# Mutating a minibinder against a ribonuclease P protein

The target was the protein component of ribonuclease P, the enzyme that trims precursor tRNAs, from a Candidatus Uhrbacteria bacterium.

Target sequence: MLPRRHRLHQTRDVQRVSRTGRPVAALDCIIRFAPNRLPLVRATVVAGLKVSKRSTVRNRTKRLIREVLRRHLPSIRPGVDLVITAKPSMVGKEYEDISAQIGAALHRAHLLCGFWVDIHTTHRQKSGISSPVRQNSAETSLGENSG

The starting design, a 94-residue minibinder: MSELEELYEVLSKMSKSQLKKFLEIQRKMSPEVREEIEELMKSKKSVKEIAREFIKLYEKLARLALEKLPGVTKEDVRQNAKRTIEMARKIKNQ

The predicted pose of the binder on its target:
Amino acid sequence: MLPRRHRLHQTRDVQRVSRTGRPVAALDCIIRFAPNRLPLVRATVVAGLKVSKRSTVRNRTKRLIREVLRRHLPSIRPGVDLVITAKPSMVGKEYEDISAQIGAALHRAHLLCGFWVDIHTTHRQKSGISSPVRQNSAETSLGENSG
Amino acid sequence: MSELEELYEVLSKMSKSQLKKFLEIQRKMSPEVREEIEELMKSKKSVKEIAREFIKLYEKLARLALEKLPGVTKEDVRQNAKRTIEMARKIKNQ
Repeated sequence: MLPRRHRLHQTRDVQRVSRTGRPVAALDCIIRFAPNRLPLVRATVVAGLKVSKRSTVRNRTKRLIREVLRRHLPSIRPGVDLVITAKPSMVGKEYEDISAQIGAALHRAHLLCGFWVDIHTTHRQKSGISSPVRQNSAETSLGENSG
Repeated sequence: MSELEELYEVLSKMSKSQLKKFLEIQRKMSPEVREEIEELMKSKKSVKEIAREFIKLYEKLARLALEKLPGVTKEDVRQNAKRTIEMARKIKNQ
């Protein structure tokens, strides 16, 4: 779930961004954004009947996109409203794919102020033992820059 | 000079307090590398050593962005580095 202050929920605002916001295409969704004159980003996720007639499928799709946004909200430039509209092709996509395509779109639109990475991706899709989310095998470092 | 060299030059000339402030902002803006940045913030190493380690982390993340984010170009990554340098200079000048 997105934190309450980051939710774009007023119908007027969602419609304004949807009609007049700048589009940034990803493979399985369209992102529209517009200035909001606030010190924070607000976002909403849309998955209509074109995505699926089954509410469980639409809700899973929205939940995955919201989880991507929740984990990366601090990396998004404040002062914008986002409307993310899923395409039918989003159905069945996994967190990692969804995160990569949204991050890439926001990067190209110059809407990122932090790093959009998922190097601590959860292993929710694997049965059995999960790896620690924050551990990274690239912890070995050598000082090679001697100027 | 490359953007990474420029960033190193700015960070390596900060006070310890300024560098910790810079790292705190980076930690907040980049939640997926929070732990890596927190380790730098706790480090007993010198400012120059910490700056060097941050540049290594930055370079790794830039490579991952190019590798994993479809359609992201070297120019996009360069622009992100320029914004990071501007933030660092702002802190240095406080």

The site combined helical surfaces around target Ser75 and Ala104 with a loop carrying the hydrophobic Phe115 and Val117. Each variant was made from the baseline, the best binder up to that point, and compared with it. All structures and effects on binding were computed predictions, not measurements.

## Lys68Arg

Lys68, in the binder's fourth helix, only grazed target Ala100. With arginine there, predicted affinity was lower, and the mutation was dropped. The variant could not be placed reliably on the target, so the cost of this charge-preserving swap went unexplained.

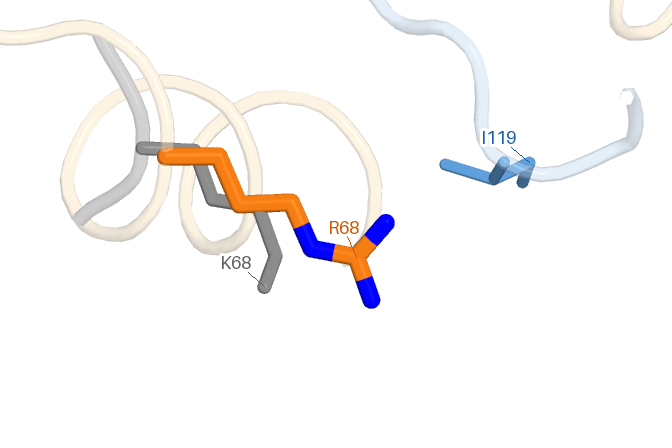
Lys68Arg near target Ile119, with the old side chain in gray, the new one in orange and the target in blue. Each close-up shows one of several predicted models, with close polar atoms joined by dashes; the text goes by what most predictions agree on, which may be fewer bonds.

## Gly71Ala

Alanine replaced Gly71, a binder loop residue in marginal contact with target Arg108. The predicted effect was strongly negative, and glycine stayed. No dependable binding arrangement emerged. The loop may have needed a backbone shape that only glycine adopts easily, or lacked room for a methyl group.

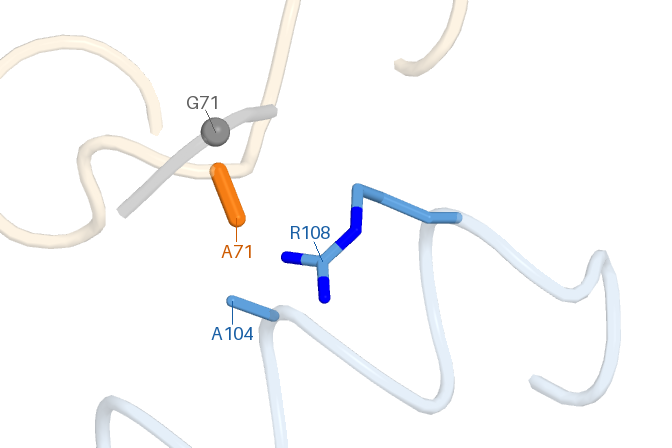
Gly71Ala laid onto the earlier pose, beside target Ala104 and Arg108.

## Glu32Asn

In another binder loop, Glu32 formed a salt bridge with target Arg71, touched His72, Val117 and Asp118, and hydrogen-bonded through its backbone to His120. Changing it to asparagine was predicted to strengthen binding greatly, and this variant became the baseline.

Asn32 hydrogen-bonded to the backbone of target Phe115 and Val117 and still touched Asp118, while binder Leu64 and Leu69 gained contact with target Val117. Removing a negative charge beside Asp118, and offering an amide that could pair with exposed backbone, probably outweighed the lost salt bridge.

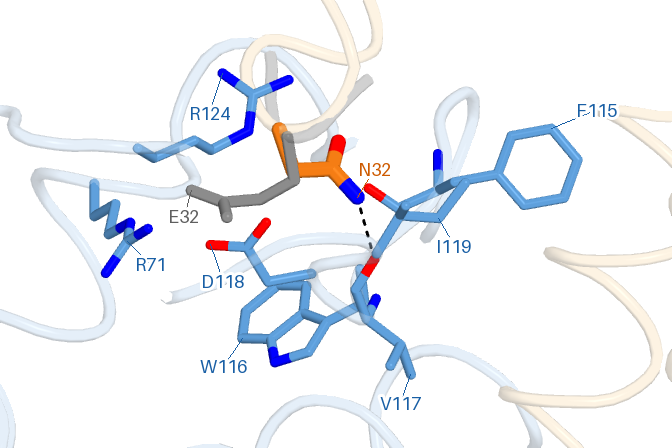
Glu32Asn with target Arg71 and the loop from Phe115 to Ile119.

## Leu69Met

Binder Leu69 sat in a loop, nestled among target Ala100, Gly103, Ala104, Trp116 and Val117. The methionine variant was expected to be a weaker binder and was set aside. The binder shifted, and Met69 reached target His107 while losing Ala100. Branched leucine may have fitted this hydrophobic patch better than a longer, more flexible chain.

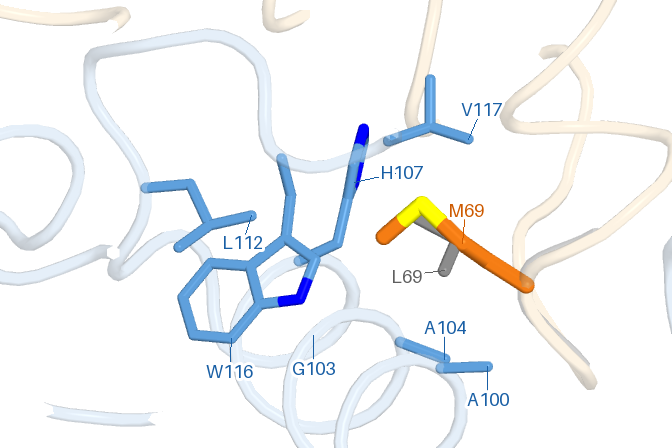
Leu69Met among target Ala100, Ala104, His107 and Trp116, with the old binder laid onto the new pose.

## Met29Leu

Met29, in the binder's second helix, lay against target Cys113 and hydrogen-bonded through its backbone to Ser75. Leucine was predicted to be tolerated, with no clear gain, so the baseline kept methionine. Both interactions survived, presumably because one needed only backbone and the other accepted either hydrophobic side chain.

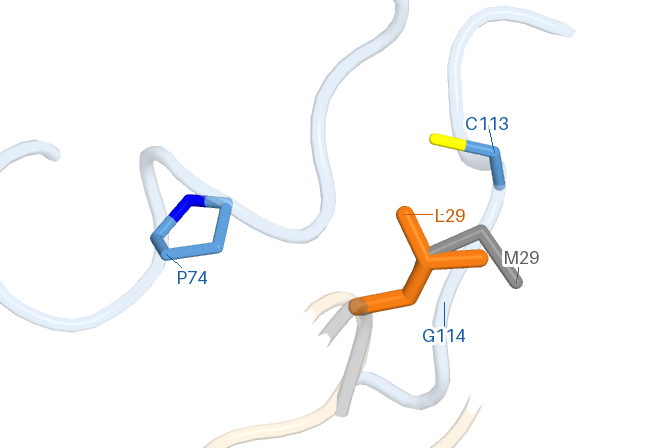
Met29Leu beside target Pro74, Cys113 and Gly114.

## Ser30Ala

The binder's next residue, Ser30, touched target Phe115 and hydrogen-bonded to its backbone. Alanine at this loop position was predicted to be very damaging and was not kept. The modelled complex was too uncertain to interpret, but since the mutation removed only a hydroxyl, that hydrogen bond was probably an important anchor.

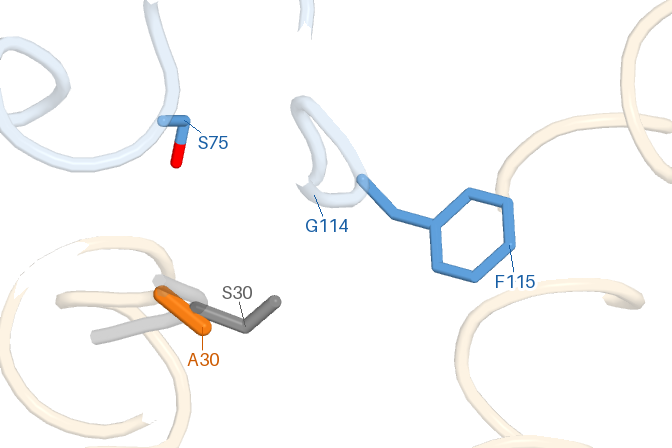
Ser30Ala with target Ser75, Gly114 and Phe115.

## Lys68Arg and Asn80His

This variant combined arginine at binder Lys68, which now rested on target Val117, with histidine at Asn80, a fifth-helix residue that skimmed target Leu112 and Phe115. Predicted affinity was much lower, and the baseline stood.

Arg68 hydrogen-bonded to the backbone of target Asp118, His80 met target Phe115, and binder Leu61 reached target Val117. However, the binder moved, losing both Met29 interactions and the Ser30 hydrogen bond. Those losses may have outweighed the gains, though neither mutation could be blamed alone.

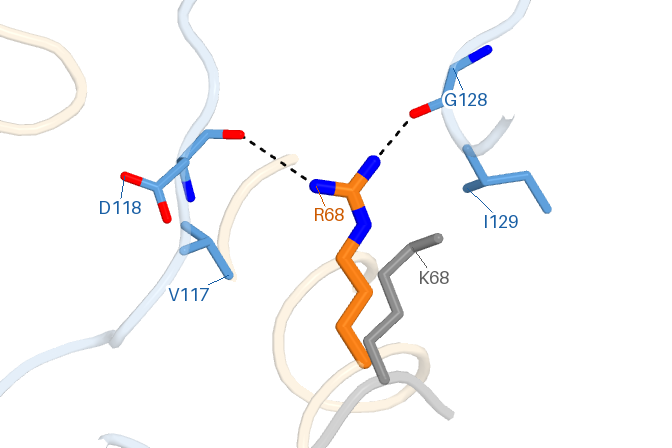
Lys68Arg near target Val117 and Asp118.

## Asn32Ala and Leu69Met

Here alanine replaced binder Asn32, which bonded to the target loop's backbone, and methionine replaced Leu69, which lay in the patch around target Ala104 and Trp116. The pair was predicted to weaken binding sharply and was discarded. No trustworthy placement was found. Leu69Met alone had cost less, suggesting that losing the asparagine amide added to the harm.

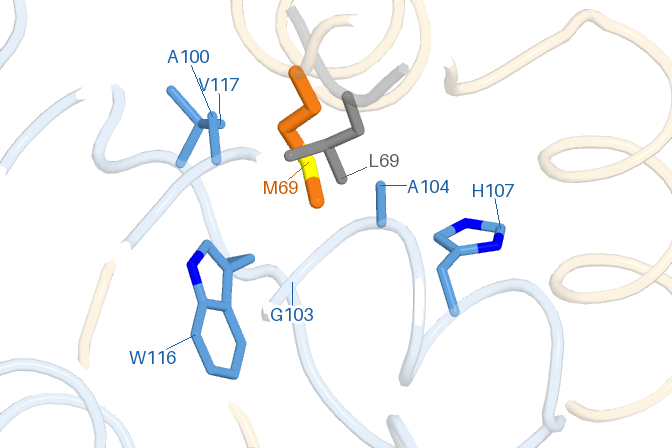
Leu69Met with target Ala100, Ala104, Trp116 and Val117.

## Val72Ile and Val77Tyr

Two binder valines were enlarged together: Val72, in a loop against target Ala104 and His107, and Val77, in the fifth helix and just within reach of His107. The predicted effect was negative, so both valines remained.

Ile72 kept the same partners, Tyr77 lay against target His107 and Phe115, and binder Pro70 gained contact with target Ala104. The added contacts did not explain the result.

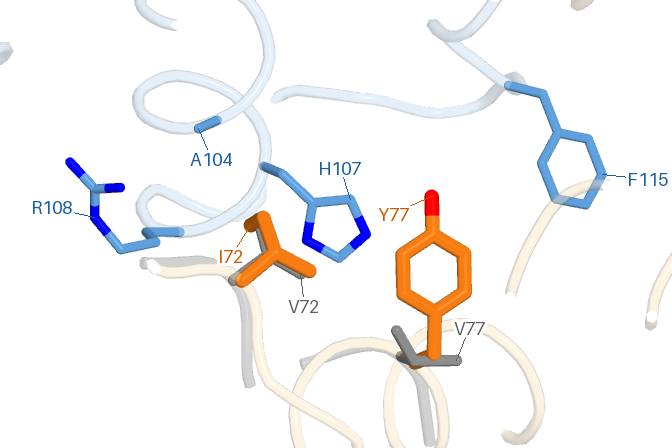
Val72Ile and Val77Tyr beside target Ala104, His107, Arg108 and Phe115.

## Lys68Arg and Gln79Tyr

Binder Lys68, against target Val117, again became arginine, while Gln79, in the fifth helix against target His110, became tyrosine. The combination was predicted to be highly advantageous, and both mutations entered the baseline.

Arg68 kept the Val117 contact and hydrogen-bonded to target Thr121 and the backbone of Asp118. Tyr79 rested on target His110. Binder Asn80 gained a hydrogen bond to target His107, although binder Arg83 came near the like-charged target Arg77. Arginine's reach and tyrosine's broad ring plausibly secured separate parts of the site, but neither mutation was tested alone on that baseline.

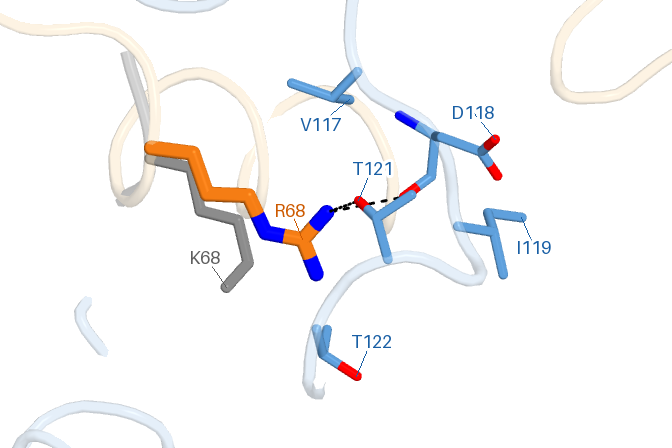
Lys68Arg with target Val117, Asp118 and Thr121, the old binder laid onto the new pose.

## Tyr79Ser

Next, the binder's new tyrosine, lying on target His110, was cut down to serine. Predicted affinity was far lower, and tyrosine was retained. Ser79 scarcely reached the histidine, and binder Arg68 lost its bond to target Thr121. A hydroxyl on a short side chain apparently could not stand in for the ring.

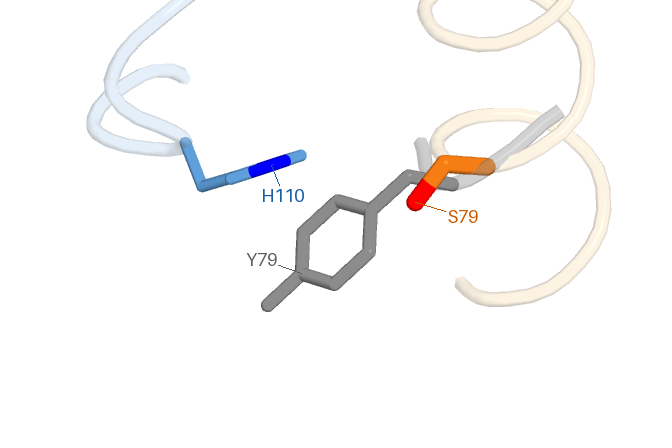
Tyr79Ser beside target His110.

## Lys28Leu

Lys28, in the binder's second helix, made only glancing contact with target Pro74. Leucine left predicted affinity about the same and was not adopted. It remained just as peripheral. Binder Arg68 lost its bond to target Thr121 here too, which suggested that this bond was not essential.

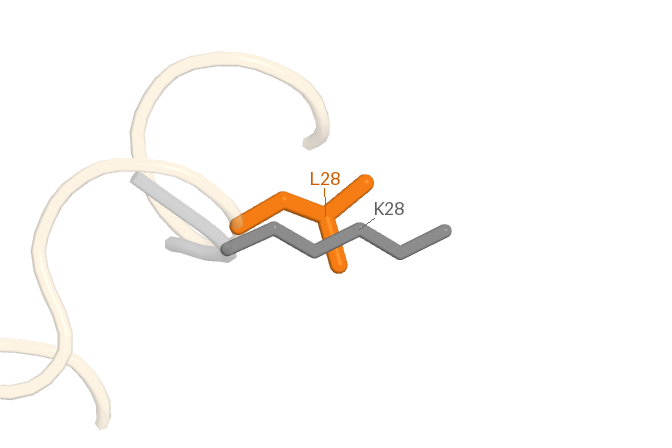
Lys28Leu, with no target residue near enough to be drawn.

## Tyr79Asn

Asparagine then took the place of binder Tyr79 against target His110. This variant was expected to be a much weaker binder, leaving the baseline unchanged.

Asn79 still touched the histidine, but the binder shifted. Hydrogen bonds from its Arg68 to target Thr121 and from its Pro70 backbone to target Arg108 disappeared, as did the like-charge pairing with target Arg77. A small amide perhaps offered too little surface to hold the binder in position.

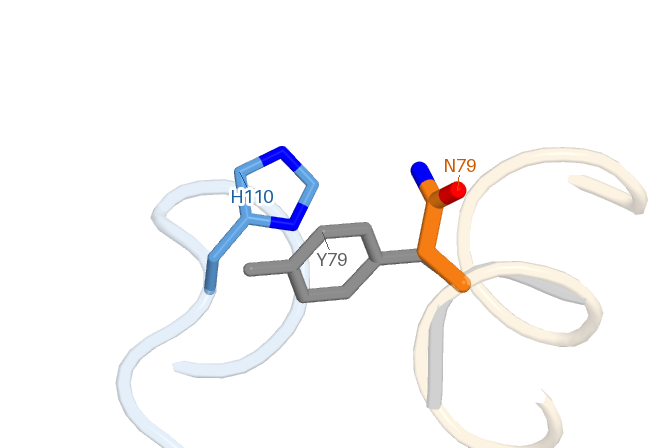
Tyr79Asn at target His110, with the old binder laid onto the new pose.

## Asn32Pro and Tyr58Ile

In this baseline, binder Asn32 hydrogen-bonded to the backbone of target Trp116 and touched Asp118, while Tyr58, in the binder's fourth helix, leaned on target Phe115. Replacing them with proline and isoleucine, respectively, had a large negative predicted effect, and neither was kept.

Pro32 touched target Phe115, Trp116 and Val117 without a hydrogen bond, Ile58 still met Phe115, and binder Leu69 lost target Trp116. Proline's inability to donate a hydrogen bond was a plausible cause, though the smaller side chain at position 58 could also have contributed.

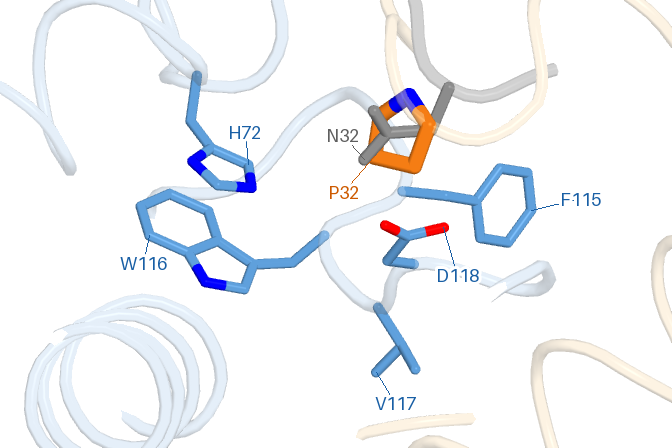
Asn32Pro with target His72 and the loop from Phe115 to Asp118.

## Leu61Val

Leu61, in the binder's fourth helix, contacted target Phe115 and Ile119. Shortening it to valine was predicted to be tolerated, but the baseline did not change. Val61 kept Phe115 and lost Ile119, while binder Ser30 and Val33 gained contact with Phe115, perhaps compensating. Binder Arg68 switched its Thr121 hydrogen bond to that target residue's backbone.

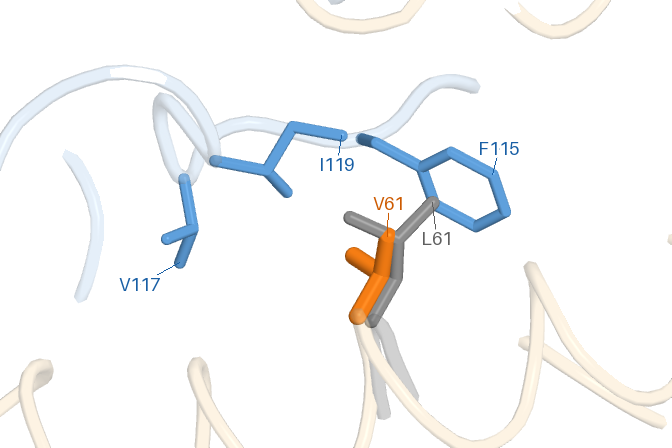
Leu61Val among target Phe115, Val117 and Ile119.

## Tyr79His

Histidine put a smaller, more polar ring where binder Tyr79 met target His110. It was predicted to weaken binding greatly, so tyrosine stayed. Without a credible model of the complex, the new contacts were unknown, but an aromatic ring as such seemed insufficient.

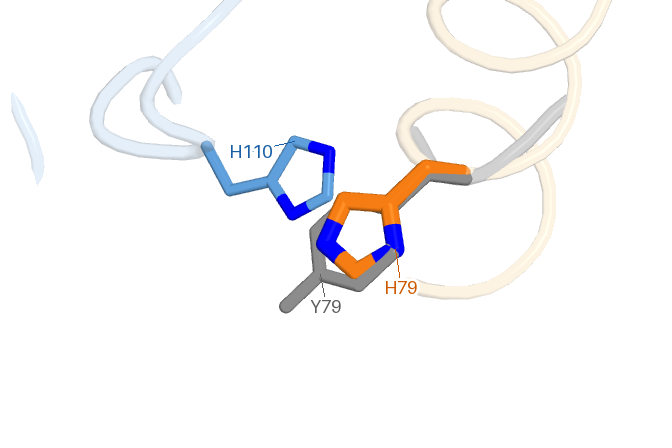
Tyr79His laid onto the earlier pose, next to target His110.

## Arg68Asn and Pro70Trp

Asparagine replaced binder Arg68, which engaged target Val117, Asp118 and Thr121. Alongside it, tryptophan replaced the binder's loop residue Pro70, which touched target Ala100 and bonded through its backbone to Arg108. The pair was predicted to be severely damaging and was dropped.

The binder's position could not be established. Shorter reach at position 68, or added bulk and lost rigidity at 70, could have been responsible.

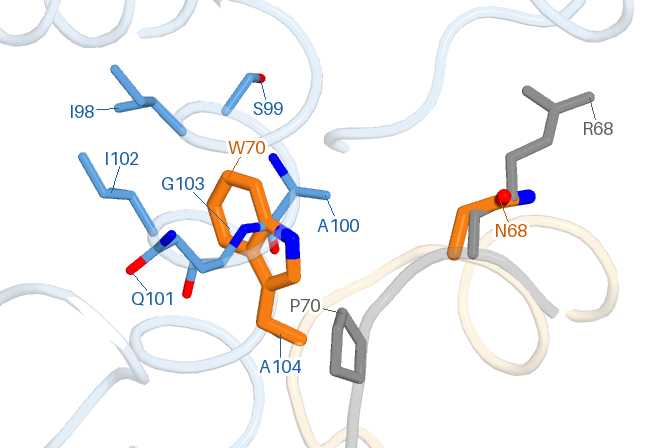
Pro70Trp and Arg68Asn laid onto the earlier pose, with target residues Ile98 to Ala104.

## Leu57Ile

Leu57, in the binder's fourth helix, only brushed target Ile119. With its isomer isoleucine, predicted affinity was much lower, and leucine was retained. The contact stayed marginal, yet the binder shifted. Branching near the backbone may have disturbed the helix or its packing, but the contacts gave no explanation.

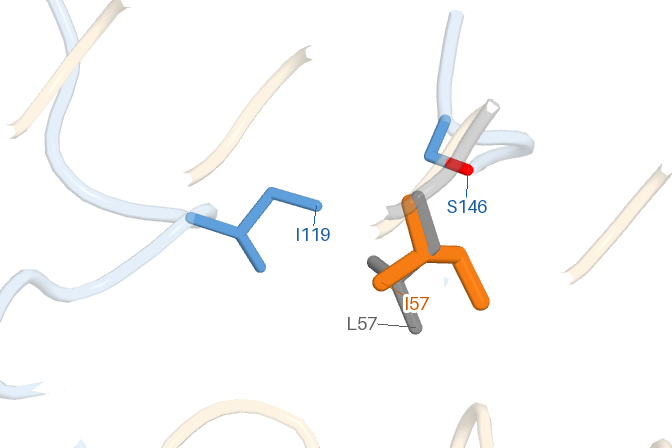
Leu57Ile with target Ile119 and Ser146, the old binder laid onto the new pose.

## The resulting design and what the target wanted

The best design carried Glu32Asn, Lys68Arg and Gln79Tyr, and was expected to be a far stronger binder than the starting design, with a confidently predicted interface.

Final sequence: MSELEELYEVLSKMSKSQLKKFLEIQRKMSPNVREEIEELMKSKKSVKEIAREFIKLYEKLARLALERLPGVTKEDVRYNAKRTIEMARKIKNQ

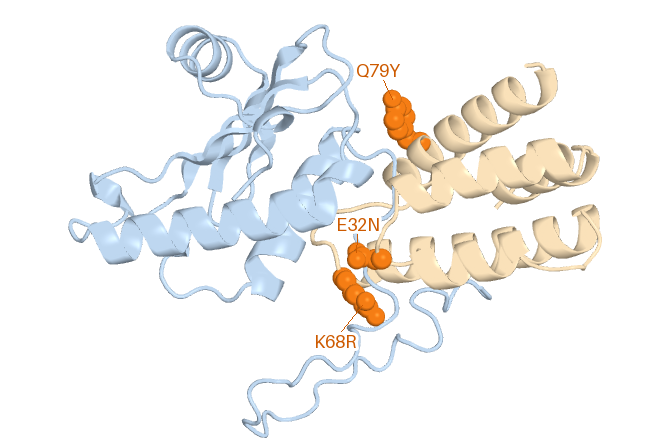
The whole final complex, with the target in pale blue, the binder in pale orange and the side chains that differ from the start as orange spheres.

The predictions favored small, neutral hydrogen-bonding side chains against the backbone of the target loop around Phe115 and Trp116, as binder Ser30 and Asn32 provided. Hydrophobic residues covered that loop's side chains, among them binder Tyr58, Leu61 and Leu64, while Leu69 bridged to the target helix at Ala100 and Ala104. There was some latitude, with leucine accepted at binder position 29 and valine at 61.

Against target His110, the predictions favored tyrosine at position 79 well above serine, asparagine or histidine. Arginine at 68 could reach the backbone of target Asp118, but it belonged to an improvement only when it arrived with Tyr79.

They argued against a negative charge at binder position 32 beside target Asp118, against removing the hydroxyl of Ser30, and against methionine at 69, alanine at 71 or enlarging the valines at 72 and 77 together. Nor did sparse contact make a position safe to change: the predictions accepted a new side chain at binder Lys28, but strongly favored keeping Gly71 and Leu57 over even their close chemical relatives.